Target, an antitermination protein from Acinetobacter (possibly one domain of it): MGVIVEVKPTVRMMQNELAQWGKWARHASYNPSELTYTSHTYGLMRLKEGVKSSGVQVVLDDDALIAIDHLVTQLKFSRPDLFQWIEFHYLKGIPIAVLANQTKIARYKIDGYLLAAESWLDCRLEEIIKINNC

Binder, the starting design, which is the current lead as the trials begin: SLEKEMEAYLKQALKNLEKLAKAHPSFELNAEAFSNMFVKSGSPEKAFQVLKKLINNDYDEDDDAMKNPEVKKLLKKLKKILEKLEKIIEALNQ

This is the structural model for those sequences.
């Protein structure tokens, strides 16, 4: 069995899943029992700021989104430094270029924060999937 | 085998990323991300993507990290490792 390491957009780094989670979480702000850390007014504030969703369609089922939300909540409490960037980029939907300009932090450093956060979540989600598939 | 060569180069990348993080704290998070993918997930493909993104970043020469000669040396070494990995991946996909 060969190793599939070809560059394809489908390599799982949680980026697509987090974009879906962020869109889902923004709309779920009108139902706060589904979010552990966001008030129901949060989604309205995002829309007023003119920041658009990533354009992704939410196709993950509710169980998958809740599992991602649980992991993001764990990140918030254990690595708030990394969670802040998940919040900025995925929940608030702010593009990396805009974040770099507003924070005066070099883009490669923001990429580093996001990669660490995304990989932290990804390896823990894979652990959950492996356990459930046993 | 090509898979064993790929693993060996990824191990070299890990060691050089650890040195890079010690040379300048701006790279600590990249080293963490690589370790998460290569060590915790055991995914050579995801580890390769982390390395590729690091090397392909637009670095400003005026950045404090880019003024560090050890950083520049290690990034060049990692770029060579990335190039070897790209050739191995091409061969595996044929």
């Amino acid at each position: 069995m060969g190793v599939i390491v070809e560059v394809k957009p489908t390599v799982r780094m949680m980026q697509n899943e987090l974009a879906q989670w962020g869109k889902w979480a923004r709309h779920a702000s009108y139902n706060p029992s589904e979010l552990t850390y966001t008030s129901h007014t949060y989604g309205l504030m995002r829309l007023k700021e003119g920041v658009k969703s990533s354009g992704v369609q939410v196709v993950l089922d509710d169980d998958a989104l809740i599992a991602i939300d649980h992991l993001v909540t764990q990140l918030k409490f254990s690595r708030p430094d990394l969670f802040q960037w998940i919040e900025f980029h995925y929940l608030k939907g702010i593009p990396i270029a805009v974040l770099a300009n507003q924070t005066k932090i070099a883009r490669y450093k923001i990429d580093g924060y996001l990669l660490a956060a995304e990989s932290w979540l990804d390896c823990r989600l894979e652990e959950i999937i492996k356990i459930n598939n046993c | 085998s090509l898979e064993k060569e790929m693993e060996a180069y990824l191990k070299q990348a890990l060691k050089n990323l650890e040195k890079l993080a010690k040379a300048h704290p701006s790279f600590e998070l990249n080293a963490e991300a690589f370790s998460n993918m290569f060590v915790k997930s055991g995914s050579p493909e995801k580890a390769f993507q982390v390395l590729k993104k690091l090397i392909n970043n637009d670095y400003d020469e005026d950045d404090d990290a880019m003024k560090n000669p050890e950083v520049k040396k290690l990034l060049k070494k990692l770029k060579k490792i990335l190039e070897k990995l790209e050739k191995i991946i091409e061969a595996l996909n044929q």

Nothing here was tested in a lab: the structures are computed, and each effect is judged by how well a structure prediction model rates the interface.

## Trial 1: Leu29 to Ala

Leu29 sits on the binder's second helix, facing the target. What happens when it is replaced by alanine?

Result: The variant is a better predicted binder than the starting design, so Ala29 is carried forward. Leu29 touches the target's Gly112, Tyr113 and Ala116; Ala29 keeps the first two and loses Ala116. The contacts alone do not explain why the smaller side chain does better.

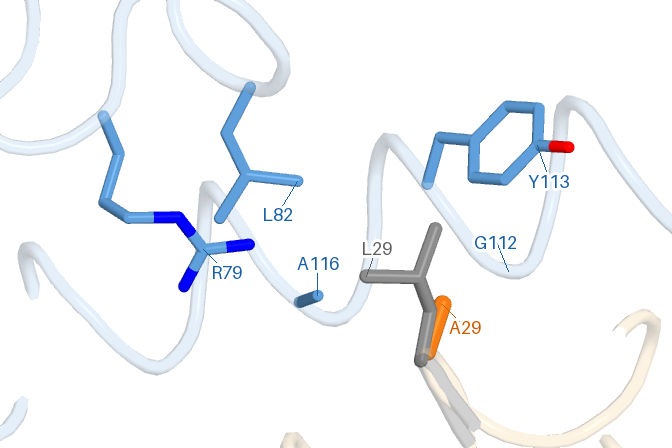
Leu29 to Ala, with the old side chain in gray, the new one in orange and target residues including Gly112, Tyr113 and Ala116 in blue. The close-ups each come from a single predicted structure, whose polar contacts are dashed; only those that persist from model to model count as bonds in the text.

## Trial 2: Lys46 to Leu

Lys46 lies on the binder's third helix, close to both charged and nonpolar target residues. How does leucine fare in its place?

Result: This substitution is predicted to weaken binding, and the current lead stays as it was. Lys46 touches Val11 and Met13 and forms salt bridges with the target's Asp122 and Glu126. Leu46 rests on Val11 and Arg12 instead, with no salt bridge. A nonpolar side chain probably suits these acidic surroundings poorly.

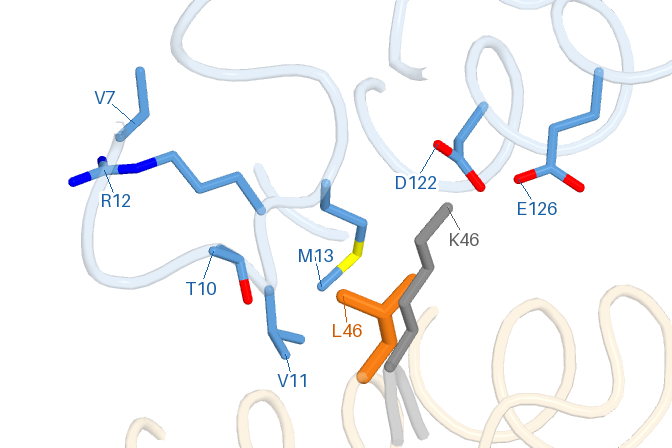
Lys46 to Leu, shown with target residues including Val11, Arg12, Met13, Asp122 and Glu126.

## Trial 3: Lys46 to Ser

At the same position, what does a small, polar serine do?

Result: The substitution is predicted to be tolerated: it leaves binding about level with the current lead, which does not change. Ser46 has only a slight contact with Met13, and both salt bridges are gone. Losing them therefore need not be costly by itself. Elsewhere, the binder's Asn30 gains a hydrogen bond to the backbone of Tyr108 and Glu32 reaches Ala116, while Lys53 loses Leu115; these shifts may offset one another.

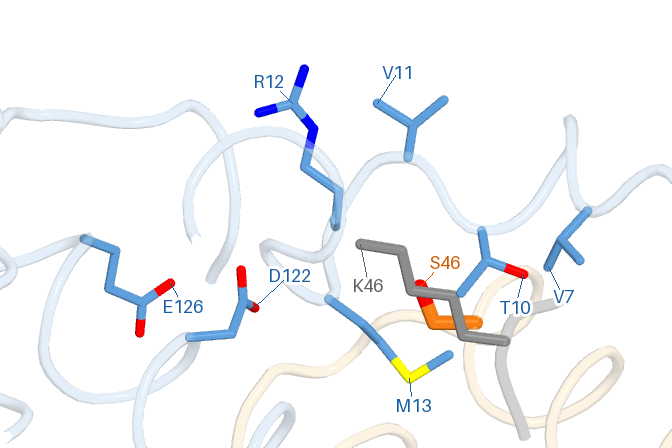
Lys46 to Ser, shown with target residues including Val11, Met13, Asp122 and Glu126.

## Trial 4: Ala33 to His, with Asp63 to Leu

Ala33 is on the second helix and Asp63 is in a loop. What is the effect of changing both together?

Result: The pair is predicted to be severely damaging, and neither substitution is kept. In the current lead, Ala33 rests on the target's Leu115, while Asp63 touches Tyr108 and hydrogen-bonds to it. The variant's placement on the target is too uncertain for new contacts to be read. Histidine's extra bulk beside Leu115 may contribute, but this trial cannot separate the two changes.

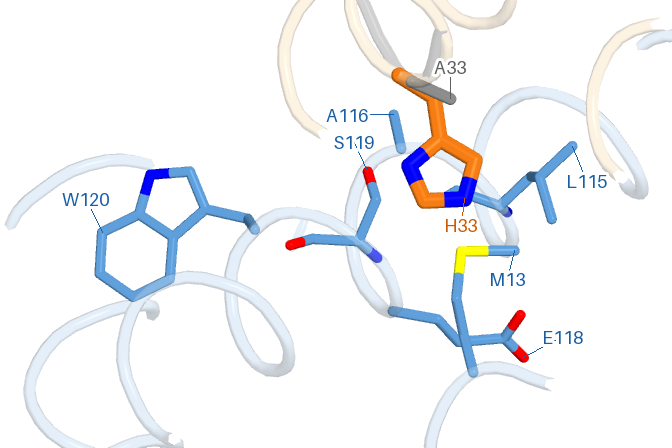
Ala33 to His, with the variant laid onto the earlier design's pose, near target residues including Leu115, Ala116 and Ser119.

## Trial 5: Asn57 to His

Asn57 is a loop residue resting on the target's Tyr108. Does histidine serve as well there?

Result: Binding is predicted to be about the same, so Asn57 remains in the current lead. His57 keeps Tyr108 and adds contact with Arg107, and the binder's Glu32 gains Ala116. Both side chains are polar and both reach Tyr108, which may be why the exchange matters little.

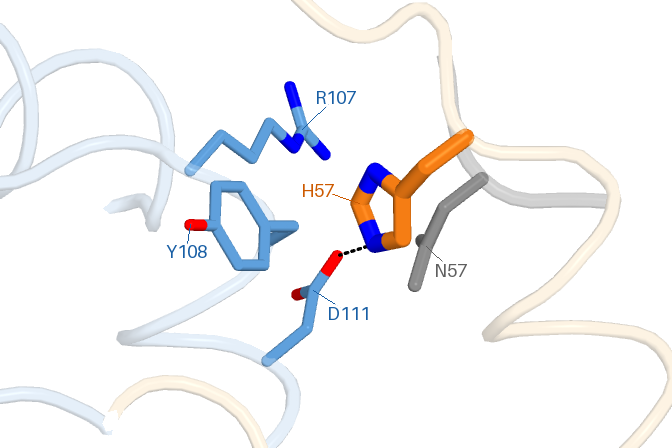
Asn57 to His, shown with the target's Arg107, Tyr108 and Asp111.

## Trial 6: Lys40 to Trp

Lys40, on the second helix, has its positive charge close to that of the target's Arg124. What follows if tryptophan takes its place?

Result: The variant is a poorer predicted binder, and Lys40 stays. Trp40 removes the like-charge pairing and touches both Cys123 and Arg124, so on paper it gains contact. The contacts do not explain the loss; the side chain's large size is one possible reason.

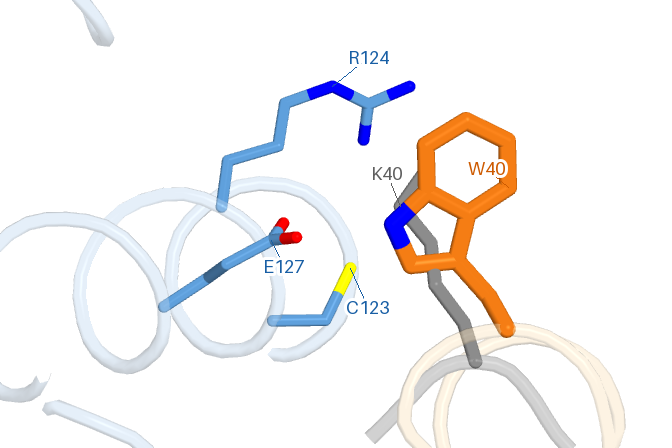
Lys40 to Trp, shown with the target's Cys123, Arg124 and Glu127.

## Trial 7: Met37 to Phe

Met37 sits on the second helix against the target's Met13, Ser119 and Asp122. What does an aromatic side chain do here?

Result: It is predicted to be advantageous, and Phe37 joins Ala29 in the current lead. Phe37 keeps all three contacts. Around it, Asn30 gains a hydrogen bond to the backbone of Tyr108, Glu32 reaches Ala116 and Ser41 hydrogen-bonds to Asp122, while Asn36 loses Cys123 and Lys53 loses Leu115. Phenylalanine's broad nonpolar face may fill this site better.

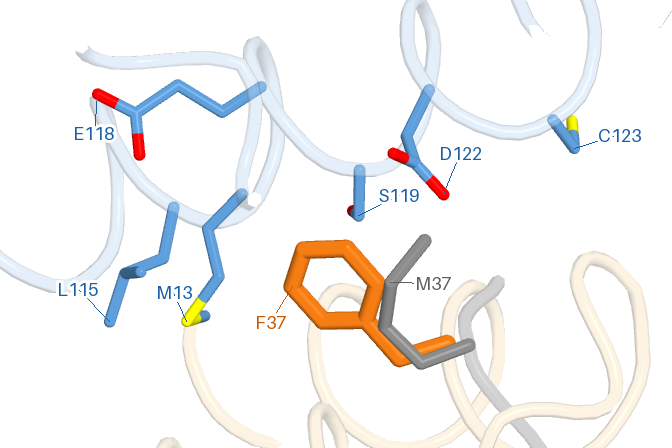
Met37 to Phe, shown with target residues including Met13, Ser119 and Asp122.

## Trial 8: Ala29 to Leu, with Glu32 to Asn

Leucine returns at position 29 while Glu32, three residues along the same helix, becomes asparagine. How does this double variant compare?

Result: It is expected to be a much weaker binder, and the current lead is unchanged. Leu29 regains Ala116 alongside Gly112 and Tyr113. Glu32, however, had a salt bridge with the target's Arg79 and contact with Ala116, and Asn32 keeps only a slight touch on Ala116. The lost charge pairing may matter, but the two effects cannot be told apart.

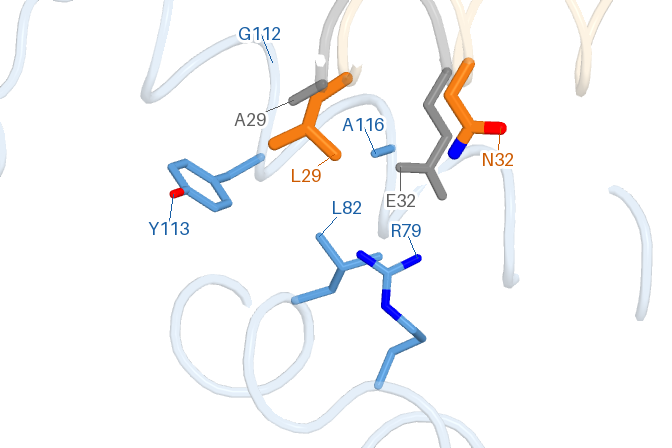
Ala29 to Leu and Glu32 to Asn, shown with target residues including Arg79, Gly112, Tyr113 and Ala116.

## Trial 9: Ala29 to Asn, with Asp63 to Thr

What if position 29 becomes polar and Asp63, in its loop, becomes threonine?

Result: Together they are predicted to weaken binding, and neither is adopted. Asn29 touches Gly112, Tyr113 and Ala116, one residue more than Ala29. Thr63 makes no steady contact, losing Asp63's hydrogen bond to Tyr108. Ser26, Phe27 and Asn30 also lose contacts with Lys109 or Tyr108, though Ser41 gains Cys123. Weaker engagement of Tyr108 is a plausible cause, but neither substitution can be blamed alone.

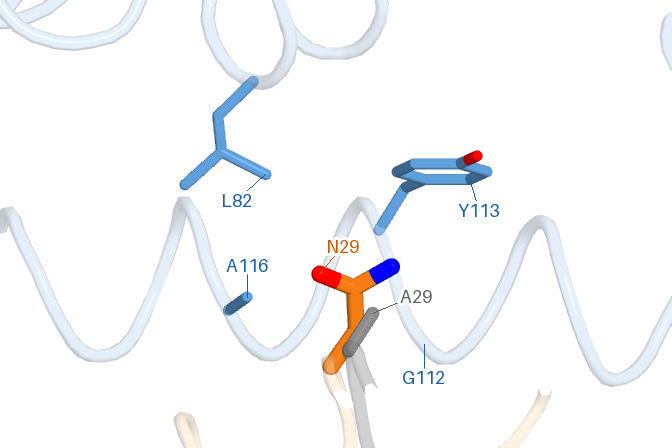
Ala29 to Asn, shown with the target's Leu82, Gly112, Tyr113 and Ala116.

## Trial 10: Asp63 to Glu

Glutamate keeps the negative charge of Asp63 on a longer side chain. Is that enough?

Result: The substitution is predicted to be neutral, and Asp63 stays in the current lead. Glu63 itself makes no steady contact with the target. Its neighbor Asp62 now touches and hydrogen-bonds to Tyr108, and Asn57 hydrogen-bonds to Asp111. These new contacts probably make up for the lost one.

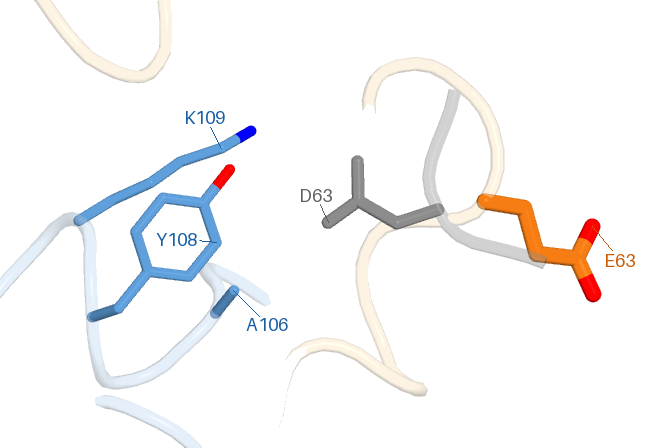
Asp63 to Glu, shown with the target's Ala106, Tyr108 and Lys109.

## Trial 11: Lys53 to Ala

Lys53 lies on the third helix beside the target's Asp111. What happens when its charged side chain is removed?

Result: Binding is predicted to weaken greatly, so Lys53 is retained. Lys53 touches Asp111 and forms a salt bridge with it; Ala53 has neither, only a slight contact with Leu115. Asn30 also loses its hydrogen bond to the backbone of Tyr108. The likeliest reason is that the target's acidic Asp111 is left without its positive partner.

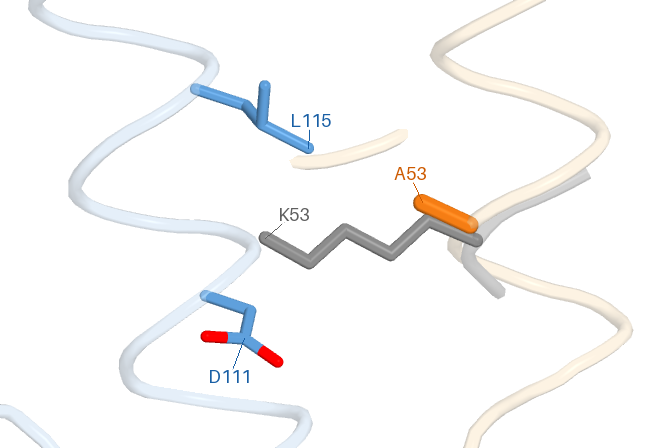
Lys53 to Ala, shown with the target's Asp111 and Leu115.

## Trial 12: Ala29 to Phe, with Glu45 to Asp

Position 29 now receives a large aromatic ring, and Glu45, on the third helix, is shortened to aspartate. How does binding respond?

Result: The variant is a far poorer predicted binder, and the current lead stands. Ala29 had touched Gly112 and Tyr113, and Glu45 had touched Val11. The new placement is too uncertain to show what replaces those contacts, so neither the cause nor the share of each substitution can be settled.

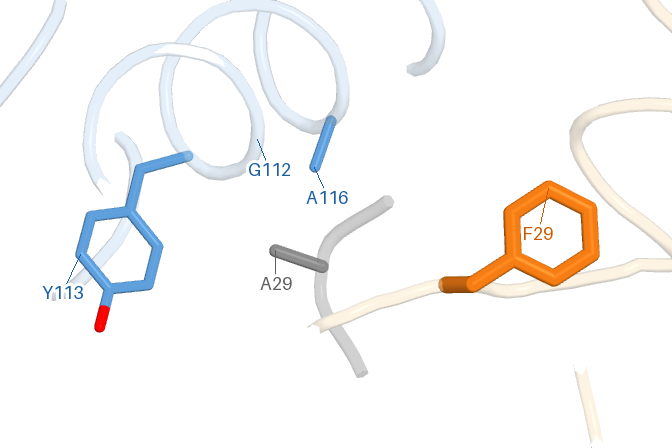
Ala29 to Phe, with the variant laid onto the earlier design's pose, near the target's Gly112, Tyr113 and Ala116.

## Trial 13: Asn30 to Phe, with Asp60 to Pro

Asn30 is on the second helix, and Asp60 is a loop residue with no steady contact. What is the effect of phenylalanine and proline in their places?

Result: The pair is predicted to strengthen binding, and both are carried forward. Asn30's hydrogen bond to the backbone of Tyr108 gives way to Phe30 resting on Asp111, Gly112 and Leu115, while Pro60 touches Tyr108. Lys53 also regains Leu115, and Asn57 hydrogen-bonds to Asp111. Added nonpolar contact may help, but the gain belongs to the pair.

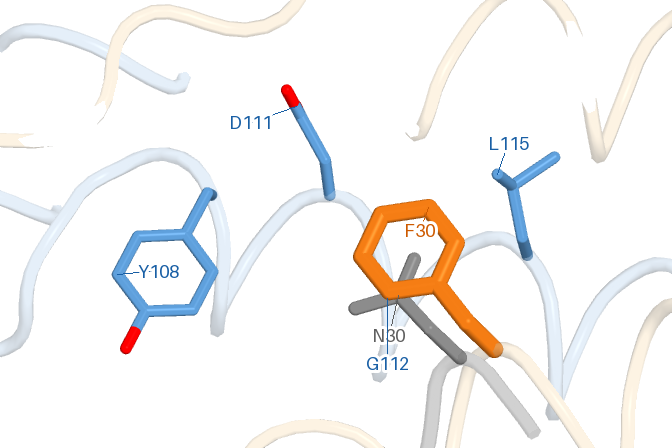
Asn30 to Phe, shown with the target's Tyr108, Asp111, Gly112 and Leu115.

## Trial 14: Glu32 to Pro

How does the second helix's Glu32, which reaches Arg79, compare with proline?

Result: Proline is predicted to be damaging, and Glu32 is kept. The salt bridge with Arg79 and the contact with Ala116 disappear, leaving a slight touch on Ser119. Phe30 loses Asp111 and Leu115, and Ser41 loses its hydrogen bond to Asp122; new contacts from Ser26 to Lys109 and Glu28 to Tyr113 do not make up for this. Short, nonpolar proline probably cannot replace glutamate's polar reach.

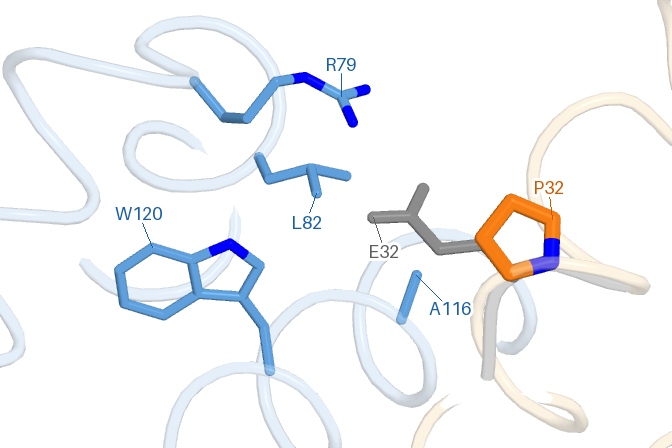
Glu32 to Pro, shown with the target's Arg79, Leu82, Ala116 and Trp120.

## Trial 15: Ala33 to Asp

Ala33 rests on the target's Leu115. Can it be replaced by a charged aspartate?

Result: The variant is expected to be a far weaker binder, and Ala33 remains. No trustworthy placement emerges, so the new contacts are unknown. A likely reason is that a charged group sits badly against nonpolar Leu115.

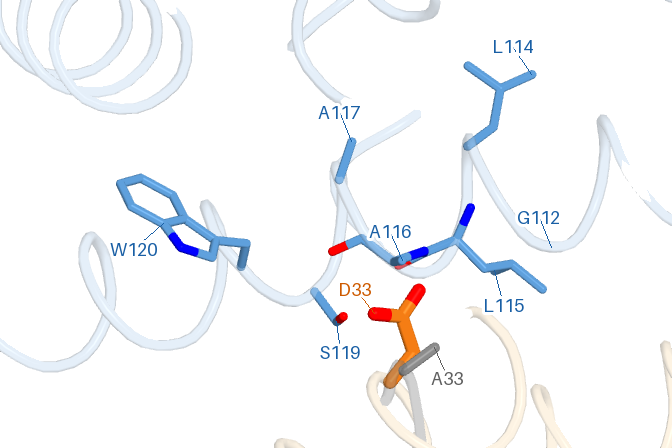
Ala33 to Asp, with the variant laid onto the earlier design's pose, near target residues including Leu115, Ala116 and Ser119.

## Trial 16: Glu3 to Met, with Glu32 to Gln

Glu3, on the first helix, makes no steady contact with the target. What happens when it becomes methionine and Glu32 becomes glutamine?

Result: The double variant is predicted to bind about as well as the current lead, which is unchanged. Met3 also makes no steady contact. Gln32 loses the salt bridge but lightly touches Arg79, Leu82, Ala116 and Ser119. Its similar size and polarity may be enough here.

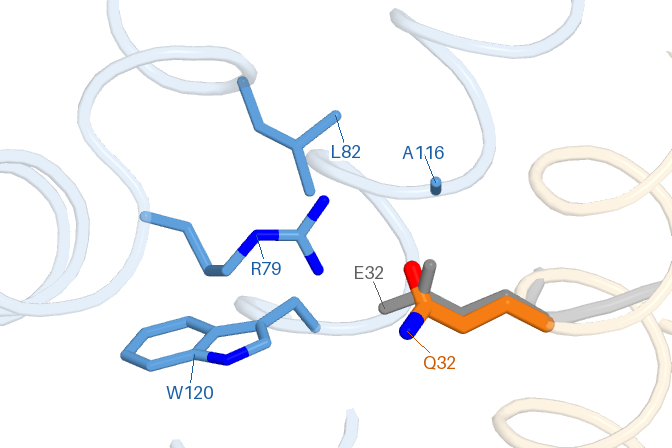
Glu32 to Gln, shown with the target's Arg79, Leu82, Ala116 and Trp120.

## Trial 17: Glu7 to Tyr, with Ala29 to Tyr

Glu7 is a first-helix residue with no steady contact with the target. What if it and Ala29 both become tyrosine?

Result: Together they are predicted to be tolerated, without improving on the current lead. Tyr7 makes no steady contact. Tyr29 touches Leu82, Gly112, Tyr113 and Ala116 and hydrogen-bonds to Asp81. The contacts do not show why this larger set brings no gain.

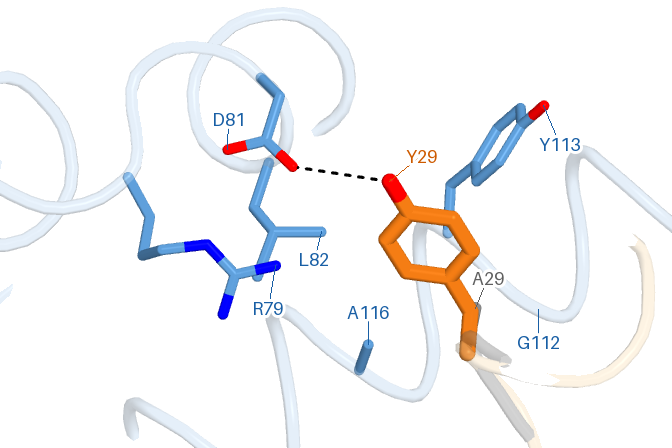
Ala29 to Tyr, shown with target residues including Asp81, Leu82, Gly112, Tyr113 and Ala116.

## Trial 18: Ser26 to Asp, with Phe30 to Asp

Two aspartates enter the second helix, one near the target's Lys109 and one near its Asp111. How does the variant fare?

Result: It is a poorer predicted binder, and neither change is kept. Asp26 gains a salt bridge with Lys109 but loses Tyr108. Asp30 only grazes Gly112, giving up Asp111 and Leu115. Phe27, Phe37 and Glu45 lose contacts too. Swapping an aromatic side chain for an acid near Asp111 may be unfavorable, though the pair was tried only together.

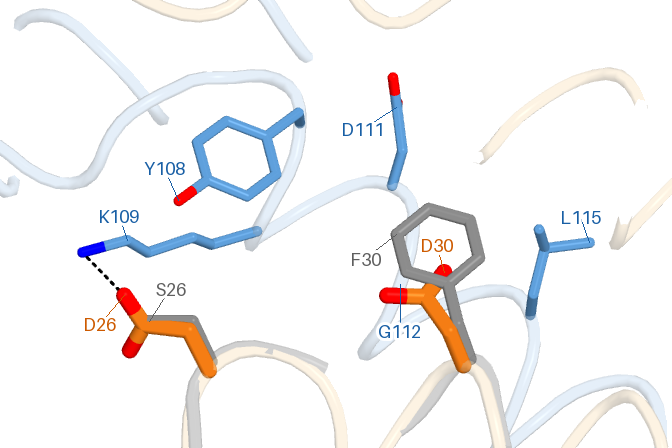
Ser26 to Asp and Phe30 to Asp, shown with target residues including Tyr108, Lys109, Asp111 and Leu115.

## Trial 19: Phe30 to His, with Asn57 to Asp

Histidine replaces Phe30 while the loop's Asn57 becomes aspartate. Where does this leave binding?

Result: Predicted binding is essentially unchanged, and the current lead is kept. His30 touches Tyr108 and Gly112 and hydrogen-bonds to the backbone of Tyr108. Asp57 still touches Tyr108 but places its negative charge near that of Asp111. Histidine's mix of aromatic and polar character may compensate for the contacts Phe30 gave up.

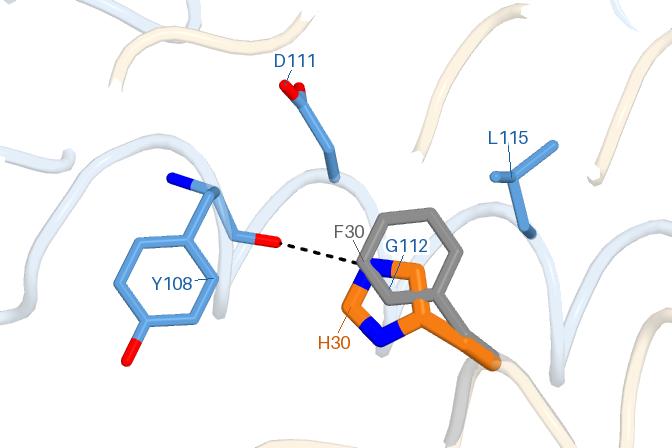
Phe30 to His, shown with the target's Tyr108, Asp111, Gly112 and Leu115.

The best design overall is the lead from Trial 13, carrying Ala29, Phe30, Phe37 and Pro60. It is predicted to bind far better than the starting design: SLEKEMEAYLKQALKNLEKLAKAHPSFEAFAEAFSNFFVKSGSPEKAFQVLKKLINNDYPEDDDAMKNPEVKKLLKKLKKILEKLEKIIEALNQ

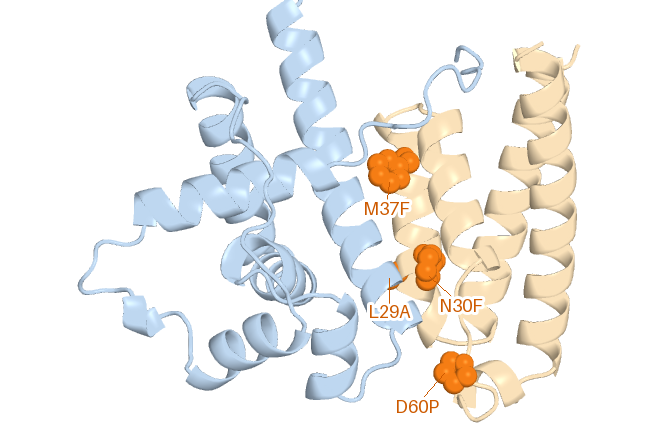
The whole final complex, with the target in pale blue, the binder in pale orange and the side chains that differ from the start as orange spheres.

## What this target wants from a binder

The predictions favor a second helix that lies closely on the target. Position 33 calls for a small, nonpolar side chain against Leu115: aspartate alone is strongly damaging, and histidine fails in a pair. Position 37 favors phenylalanine over methionine. Position 30 does well with phenylalanine, though its gain came together with Pro60; histidine is tolerated in a pair, and aspartate appears in a weaker one.

Position 29 resists a simple size rule. Alanine beats leucine, and tyrosine is tolerated in a pair, while asparagine, leucine and phenylalanine appear in pairs that do worse. At position 32, a polar side chain long enough to approach Arg79 seems useful: glutamate or glutamine serves, but proline does not.

On the third helix, Lys53 is the clearest charge requirement, since it answers Asp111. Lys46 can give way to serine but not to leucine, so polarity appears to matter more there than the salt bridges. Position 40 is better left as lysine than filled with tryptophan.

The loops contact Tyr108 and seem more forgiving. Asn57 accepts histidine, and Asp63 accepts glutamate when neighboring residues take over its contacts. Above all, the predictions advise against a negative charge, and probably against bulk, at position 33, against losing the positive charge at position 53, and against assuming that more contacts mean stronger binding.